# Designing an antibody Fv against an HTH cro/C1-type domain-containing protein

The target was an HTH cro/C1-type domain-containing protein from Bacillota.

Target sequence: MQHFSEIVRATMARKRLKISDLARKTGYSQQYISDLLAGNRRWNETTIDKVCKALNLVVEIKSKEHNNTGAVG

Starting Fv, numbered sequentially along each chain: VH: EVQLVESGGGLVQPGGSLRLSCAASGFTLSFSFIHWVRQAPGKGLEWVASIVAILDDKSYADSVKGRFTISADTSKNTAYLQMNSLRAEDTAVYYCARYKFYYFSYWGQGTLVTVSS VL: DIQMTQSPSSLSASVGDRVTITCRASQSVNDFFAWYQQKPGKAPKLLIYSYNNRHSGVPSRFSGSRSGTDFTLTISSLQPEDFATYYCQQFQFEPLTFGQGTKVEIK

This is the structural model for those sequences.
């Protein structure tokens, strides 16, 4: 989930969205958003979904065929 | 270990073109927020461009829009900066950098671009 | 766009001195603020991230603080290896911007 925080931060910087804007769009507190982005709180299915909707992002999970090695990310 | 290695710098005439490479190792570039930052001789740091490779999401400083193109080849774990219509004021050391929230930040060693007649 | 204004542009100090460098953002940058150290001919190195967290391996004599949009880097007892140029940077909004730098020289 470290990568998700980086993607969210990059998207916010580009769209010029403050933490307060994301808090307003998601209904979460500013502190809760800050804690998610800093890694002080874990992302879960609900928080990912709400933040992705607020930022117009889609999370896709795709398998790597016949990949028996541990993939990062 | 995390490494970023720039290459492709050199001497070029005004109006010319040059492509810089940033080869990444020790991490997966596809999920990373990669930047080009430049520093003119004796001057400060200036952000030039950035990419989120997996999104193909690119941004540019106003001073380079329309002339520079950032890209990534995730199969080679390498980012690129295509520089066209070069001007004397583009003369700088060009660093590629990974800005990671609160754990580490990595910079390459830089590659010098000199734009001169 | 967010402007980052560093003060002073340069200073001279002796080993053992307490050094303070300031950086003012033209608008709020929250925690998306960092300090870098750069020595001649070298790439910048991250010193402080999120305005007050030392990066791994950074000596405890370096500290950062914030008051509103004013950020401070403090070196509590200057060492010979600390003579360098220091840059602040904001990561709140693109375009990402740096301060103009503060050169710390030996007196």
């Amino acid at each position: 989930m470290q990568h998700f925080s980086e993607i969210v931060r990059a998207t916010m910087a580009r769209k010029r969205l403050k933490i307060s804007d994301l808090a307003r769009k998601t209904g979460y507190s500013q502190q809760y958003i800050s804690d998610l982005l800093a890694g002080n709180r874990r992302w879960n299915e609900t928080t990912i979904d709400k933040v992705c909707k607020a930022l117009n992002l889609v999370v896709e999970i795709k398998s790597k065929e016949h990949n028996n090695t541990g993939a990062v990310g | 270990e995390v490494q970023l290695v720039e290459s492709g710098g050199g001497l070029v005439q005004p109006g010319g073109s040059l492509r810089l490479s940033c080869a990444a190792s020790g991490f997966t570039l596809s999920f990373s927020f990669i930047h080009w930052v430049r520093q003119a001789p004796g001057k400060g740091l200036e952000w030039v461009a950035s990419i989120v490779a997996i999104l193909d999401d690119k941004s540019y400083a106003d001073s380079v829009k329309g002339r520079f193109t950032i890209s990534a080849d995730t199969s080679k774990n390498t980012a690129y900066l295509q520089m066209n219509s070069l001007r004397a004021e583009d003369t700088a050391v060009y660093y590629c950098a990974r800005y990671k929230f609160y754990y580490f930040s990595y910079w390459g060693q830089g590659t010098l671009v000199t734009v001169s007649s | 766009d967010i402007q980052m204004t560093q003060s002073p542009s340069s200073l001279s100090a002796s080993v053992g001195d307490r050094v303070t460098i300031t950086c003012r953002a033209s608008q709020s940058v929250n925690d998306f603020f960092a300090w870098y150290q750069q020595k001649p001919g070298k790439a910048p190195k991250l010193l402080i991230y999120s305005y007050n967290n030392r990066h791994s391996g950074v000596p405890s004599r370096f500290s950062g603080s914030r008051s509103g949009t004013d950020f401070t880097l403090t070196i509590s007892s200057l060492q010979p290896e600390d003579f360098a140029t220091y840059y602040c940077q904001q990561f709140q909004f693109e375009p990402l911007t740096f301060g103009q730098g503060t050169k710390v020289e030996i007196k």

All structures and outcomes here were computed, and none was confirmed by experiment.

## The aromatic contacts and the light CDR3

Trial 1 combined heavy F31S, S32A and Y102V with light F93N, and predicted binding was weaker than for the starting baseline. Heavy F31 had rested against target H3, heavy Y102 against target A38, and light F93 across target R16, L17 and K18. The variant could not be placed reliably. Losing three rings probably removed too much contact surface.

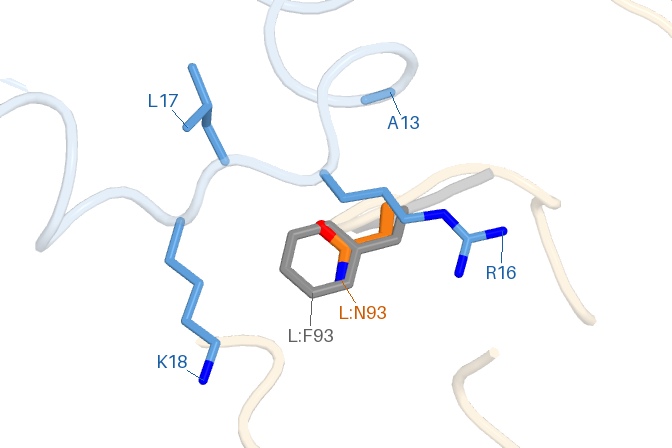
Light F93N beside target R16, L17 and K18, with the old side chain gray, the new one orange and target residues blue. Dashes in these pictures mark polar contacts in a single prediction; some don't hold up in repeat predictions, and the text doesn't count them.

Trial 2, with heavy I51T and Y102I and light Q92M and E94D, gave a poorer predicted binder. Light E94 had formed a salt bridge with target R14 and hydrogen bonds to A13 and R16, and light Q92 had a backbone hydrogen bond with target R9. Aspartate keeps the charge with less reach, but the binding mode was uncertain and no single substitution could be blamed.

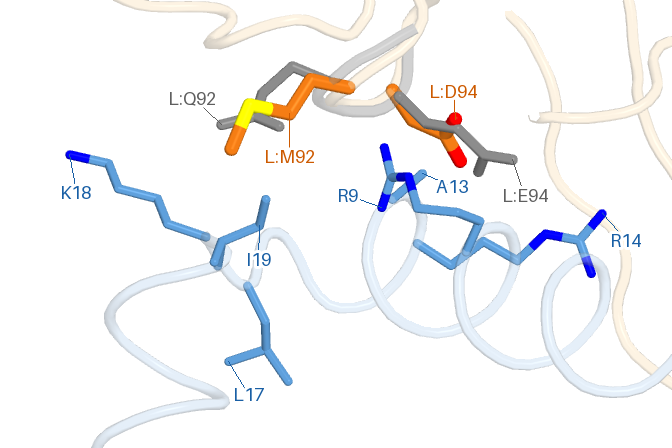
Light E94D and Q92M, overlaid on the baseline pose near target R9, A13 and R14.

Trial 3 tested light F32W, which left predicted binding essentially unchanged. The larger ring kept the contacts with target R9 and I19 and reached L37. Heavy Y102 gained a hydrogen bond to that leucine's backbone, while heavy F101 lost touch with it, so the changes may have cancelled. The baseline kept phenylalanine.

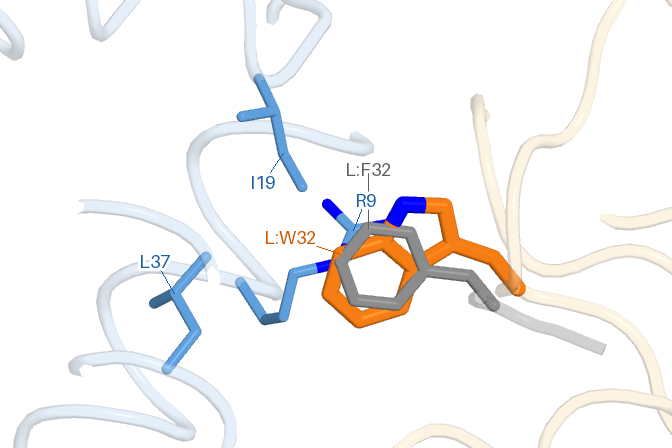
Light F32W with target R9, I19 and L37.

## The heavy CDR1 and the first target helix

In trial 4, heavy F33W made predicted binding much stronger. Phenylalanine had lain against target A10 alone, whereas tryptophan covered R9, A10 and A13. Alanines leave a low, nonpolar patch on a helix, which probably suited the broad indole ring. The gain came despite losing the light E94 salt bridge to target R14 and the heavy F101 contact with target L37. This design became the baseline.

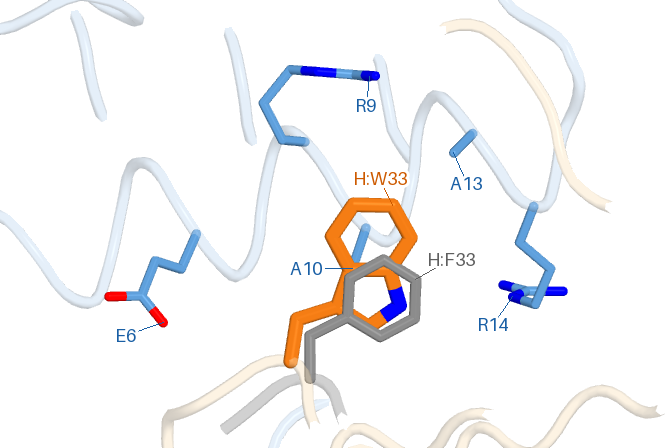
Heavy F33W with target R9, A10 and A13.

Heavy S32N, in trial 5, was a poorer predicted binder and was dropped. Serine had grazed target H3 and E6, and asparagine grazed only H3. Target R14 actually regained a hydrogen bond and a salt bridge, so the contacts did not explain the result.

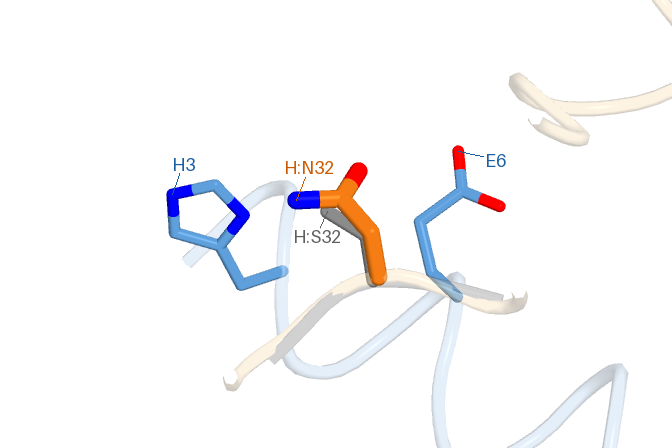
Heavy S32N near target H3 and E6.

## The surface around target I19, A38 and R14

Trial 6 brought together heavy D57Y, F101G and Y102A and light F32Q; predicted binding was much weaker. Heavy D57 had paired with target R14, heavy F101 and Y102 had covered target A38, and light F32 had touched target R9 and I19. No dependable complex emerged, plausibly because a charge pair and three rings went at once.

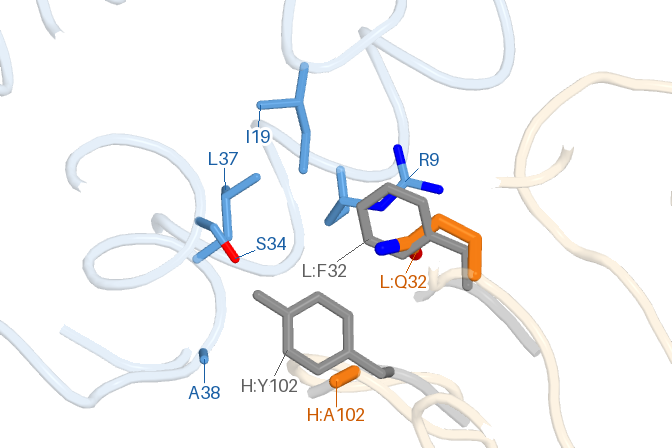
Heavy Y102A and light F32Q, overlaid on the baseline pose near target R9, I19 and A38.

Trial 7 paired heavy S30R with light N30D and produced a better predicted binder, which became the baseline. Heavy position 30 had no persistent target contact before or after. Light N30 had only brushed target I19, whereas aspartate settled against it and hydrogen-bonded to its backbone, as a carboxylate readily does with an exposed amide. Target R14 also gained bonds to heavy S50, heavy D57 and light E94. Neither substitution was tested alone.

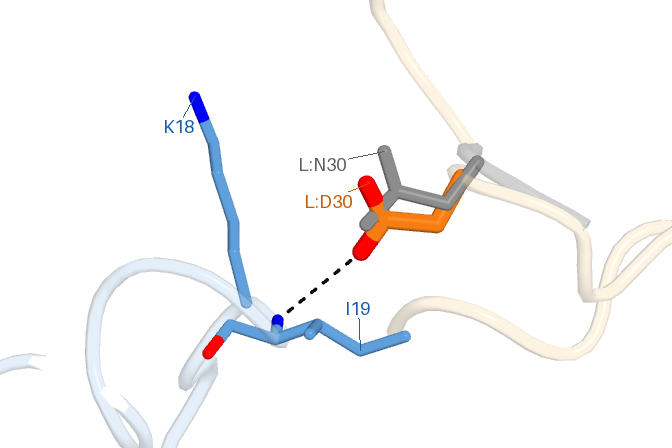
Light N30D beside target K18 and I19.

With light Q92F in trial 8, predicted binding became much weaker. The backbone hydrogen bond with target R9 survived, and the new ring reached target K18. However, light F93 lost K18 and light D30 no longer nestled against target I19. The ring may have crowded out its neighbours, and heavy F31 reaching target I7 did not compensate.

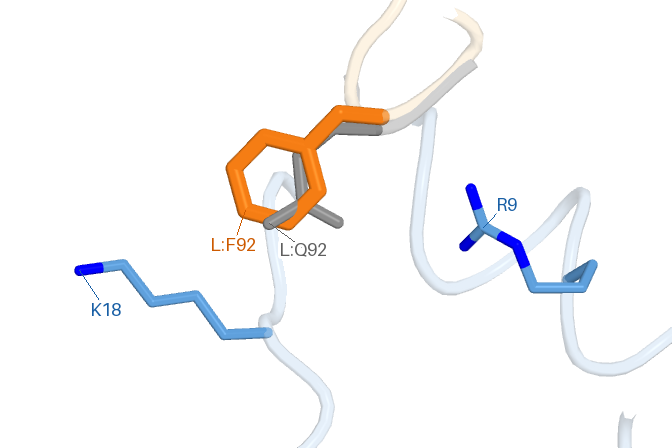
Light Q92F with target R9 and K18.

Trial 9 introduced heavy S50D, S59L and F101R with light F93L, giving a much poorer predicted binder. Heavy S50 had hydrogen-bonded to target R14, heavy F101 had touched target Q2 and A38, and light F93 had spanned the target's R16 to K18 loop. An aspartate near R14 looks complementary, but this combination had no trustworthy placement, so its own effect stayed unknown.

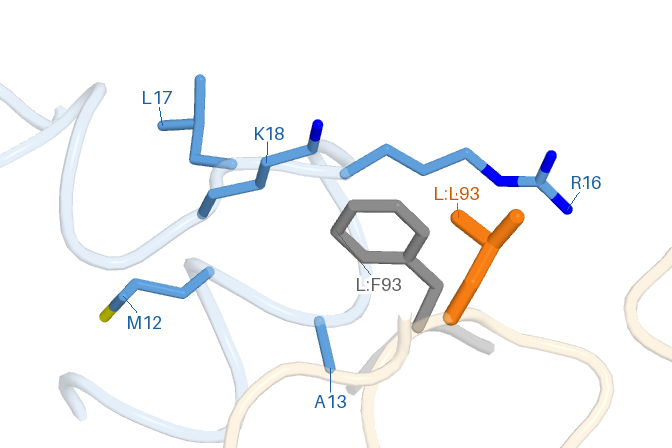
Light F93L, overlaid on the baseline pose near target R16, L17 and K18.

For trial 10, comprising heavy L55F, D57G and K58S and light D30F, predicted binding was much weaker. Heavy L55 had met target L57. Glycine could not keep the heavy D57 salt bridge to target R14, nor could phenylalanine offer the light D30 carboxylate to target I19. The arrangement of the complex was unresolved.

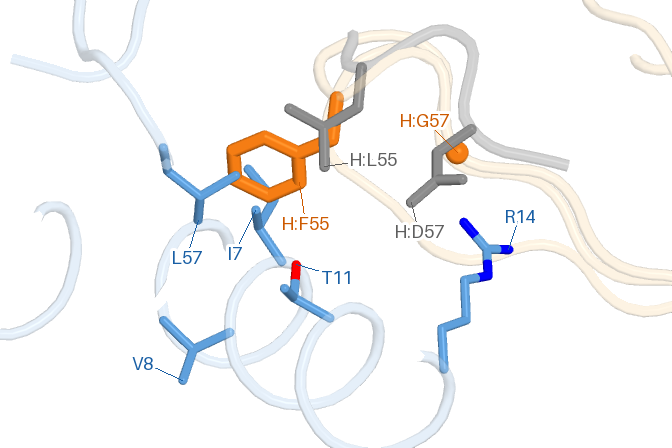
Heavy L55F and D57G, overlaid on the baseline pose near target I7, R14 and L57.

Trial 11 combined heavy F101Y with light D30F, and predicted binding stayed about level. The tyrosine kept target A38 but lost Q2. Light F30 gave up the hydrogen bond to target I19 and lay against I19 and S34, while light F32 lost I19. Nonpolar contact may have stood in for the polar one, which suggests that D30F alone did not account for trial 10. The baseline was retained.

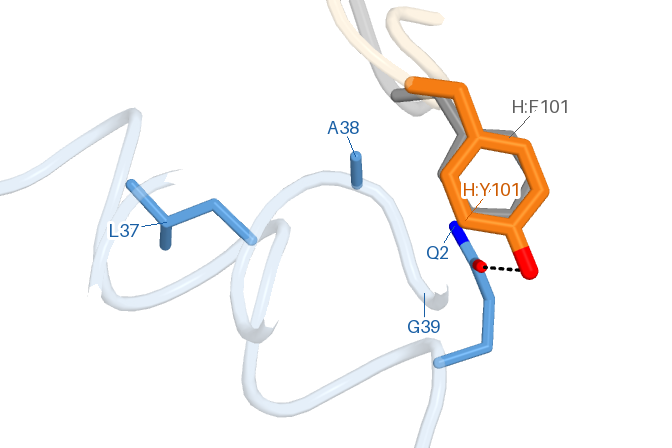
Heavy F101Y near target Q2, L37 and A38.

## The region around target E6, R9 and A13

Trial 12, with heavy S32Y, I51V and Y99R and light D30E, yielded a much poorer predicted binder that could not be positioned with confidence. Heavy Y99 had leaned on target R9, so arginine there may have brought like charges together. The bulkier heavy Y32 and the longer light E30, at the target I19 contact, could also have contributed.

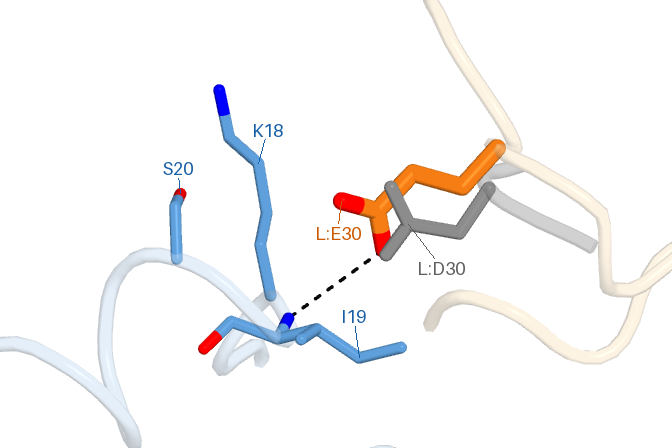
Light D30E near target K18, I19 and S20.

Heavy W33D, in trial 13, made predicted binding much weaker. Tryptophan had covered target R9, A10 and A13 and formed a backbone hydrogen bond with E6, whereas the aspartate variant had no reliable binding mode. A small, charged side chain probably could not cover the alanines and may have been repelled by E6. Across the three residues tried here, the predictions improved with nonpolar area.

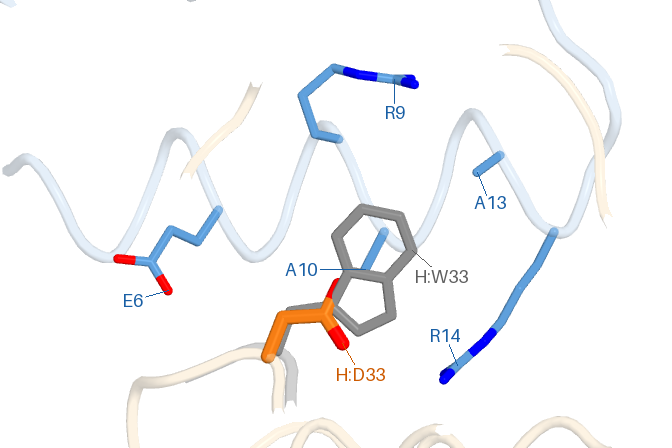
Heavy W33D, overlaid on the baseline pose near target E6, R9, A10 and A13.

Trial 14 made heavy F31N and Y99F together with light F91L and E94L, and predicted binding was stronger. Heavy N31 stayed against target H3 and added a backbone hydrogen bond. Heavy F99 lost target R9 and only skimmed E6. Light L91 kept the backbone bond with target R9. Light L94 lost the salt bridge but preserved the other contacts with target A13, R14 and R16, suggesting that its backbone and aliphatic bulk mattered more than charge.

Elsewhere, heavy W33, Y102 and Y103 gained contacts with target E6, L37 and A38 respectively, while target R14 lost hydrogen bonds to heavy S50 and D57. The credit could not be divided, and all four substitutions entered the baseline.

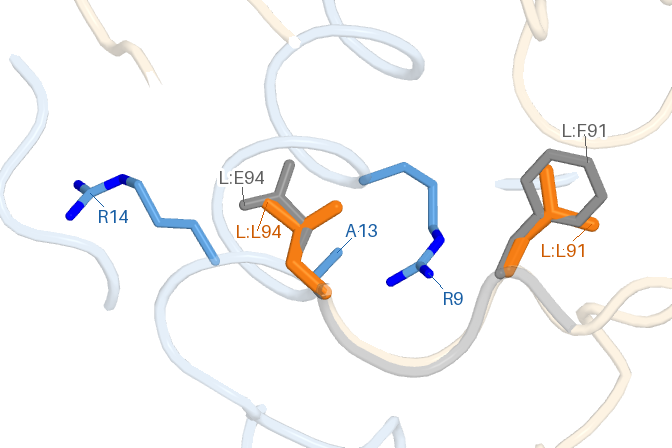
Light E94L and F91L with target R9, A13 and R14.

In trial 15, light F32L and F93L gave a much poorer predicted binder. Light L32 kept target I19 but lost R9, and light L93 kept target R16 and K18 but lost L17. The light D30 hydrogen bond to target I19 also disappeared. New hydrogen bonds from light Q27 to target K18 and light D31 to target S34 did not make up the difference. Leucine probably lacked the rings' reach at one or both sites.

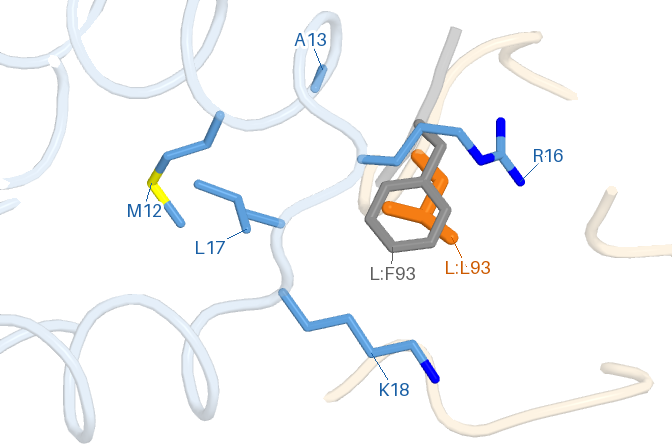
Light F93L beside target R16, L17 and K18.

Trial 16 tested heavy F99R, and predicted binding was much weaker, with no credible placement on the target. Phenylalanine's faint contact with target E6 explained little. Arginine may have repelled target R9 or disturbed the heavy CDR3 loop, either of which would also fit trial 12.

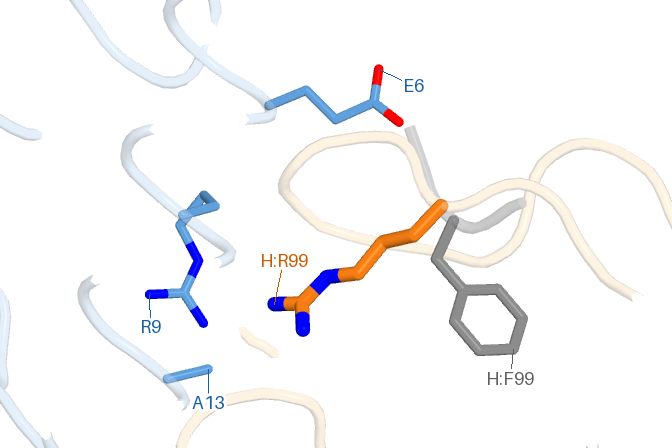
Heavy F99R, overlaid on the baseline pose near target E6, R9 and A13.

## The whole interface

The best design came from trial 14 and was a much better predicted binder than the start, with a confidently modelled interface. It carried heavy S30R, F31N, F33W and Y99F and light N30D, F91L and E94L.

Final sequence: VH: EVQLVESGGGLVQPGGSLRLSCAASGFTLRNSWIHWVRQAPGKGLEWVASIVAILDDKSYADSVKGRFTISADTSKNTAYLQMNSLRAEDTAVYYCARFKFYYFSYWGQGTLVTVSS VL: DIQMTQSPSSLSASVGDRVTITCRASQSVDDFFAWYQQKPGKAPKLLIYSYNNRHSGVPSRFSGSRSGTDFTLTISSLQPEDFATYYCQQLQFLPLTFGQGTKVEIK

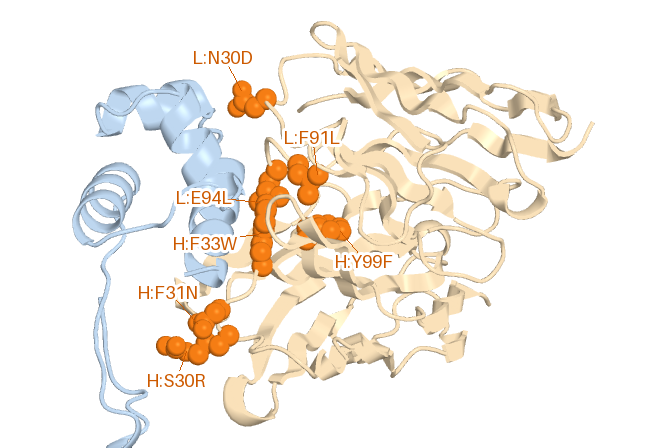
The final complex, with the target pale blue, the binder pale orange and side chains that differ from the start as orange spheres.

The predictions favored, most clearly, a large aromatic side chain at heavy 33 over target R9, A10 and A13. They also favored keeping rings at light 32, against target R9 and I19, and light 93, across target R16 to K18. Heavy 101 and 102 stayed aromatic over target L37 and A38, although they were changed only in combinations.

Around these rings, the favored design kept salt bridges from heavy D57 to target R14, heavy R98 to target E6 and light D1 to target R16. Light 91 and 94 held the target through backbone hydrogen bonds and tolerated leucine. Light 30 accommodated aspartate or, alongside heavy F101Y, phenylalanine.

The predictions disfavored aspartate at heavy 33, arginine at heavy 99, asparagine at heavy 32, phenylalanine at light 92, and replacing several interface rings with smaller side chains at once.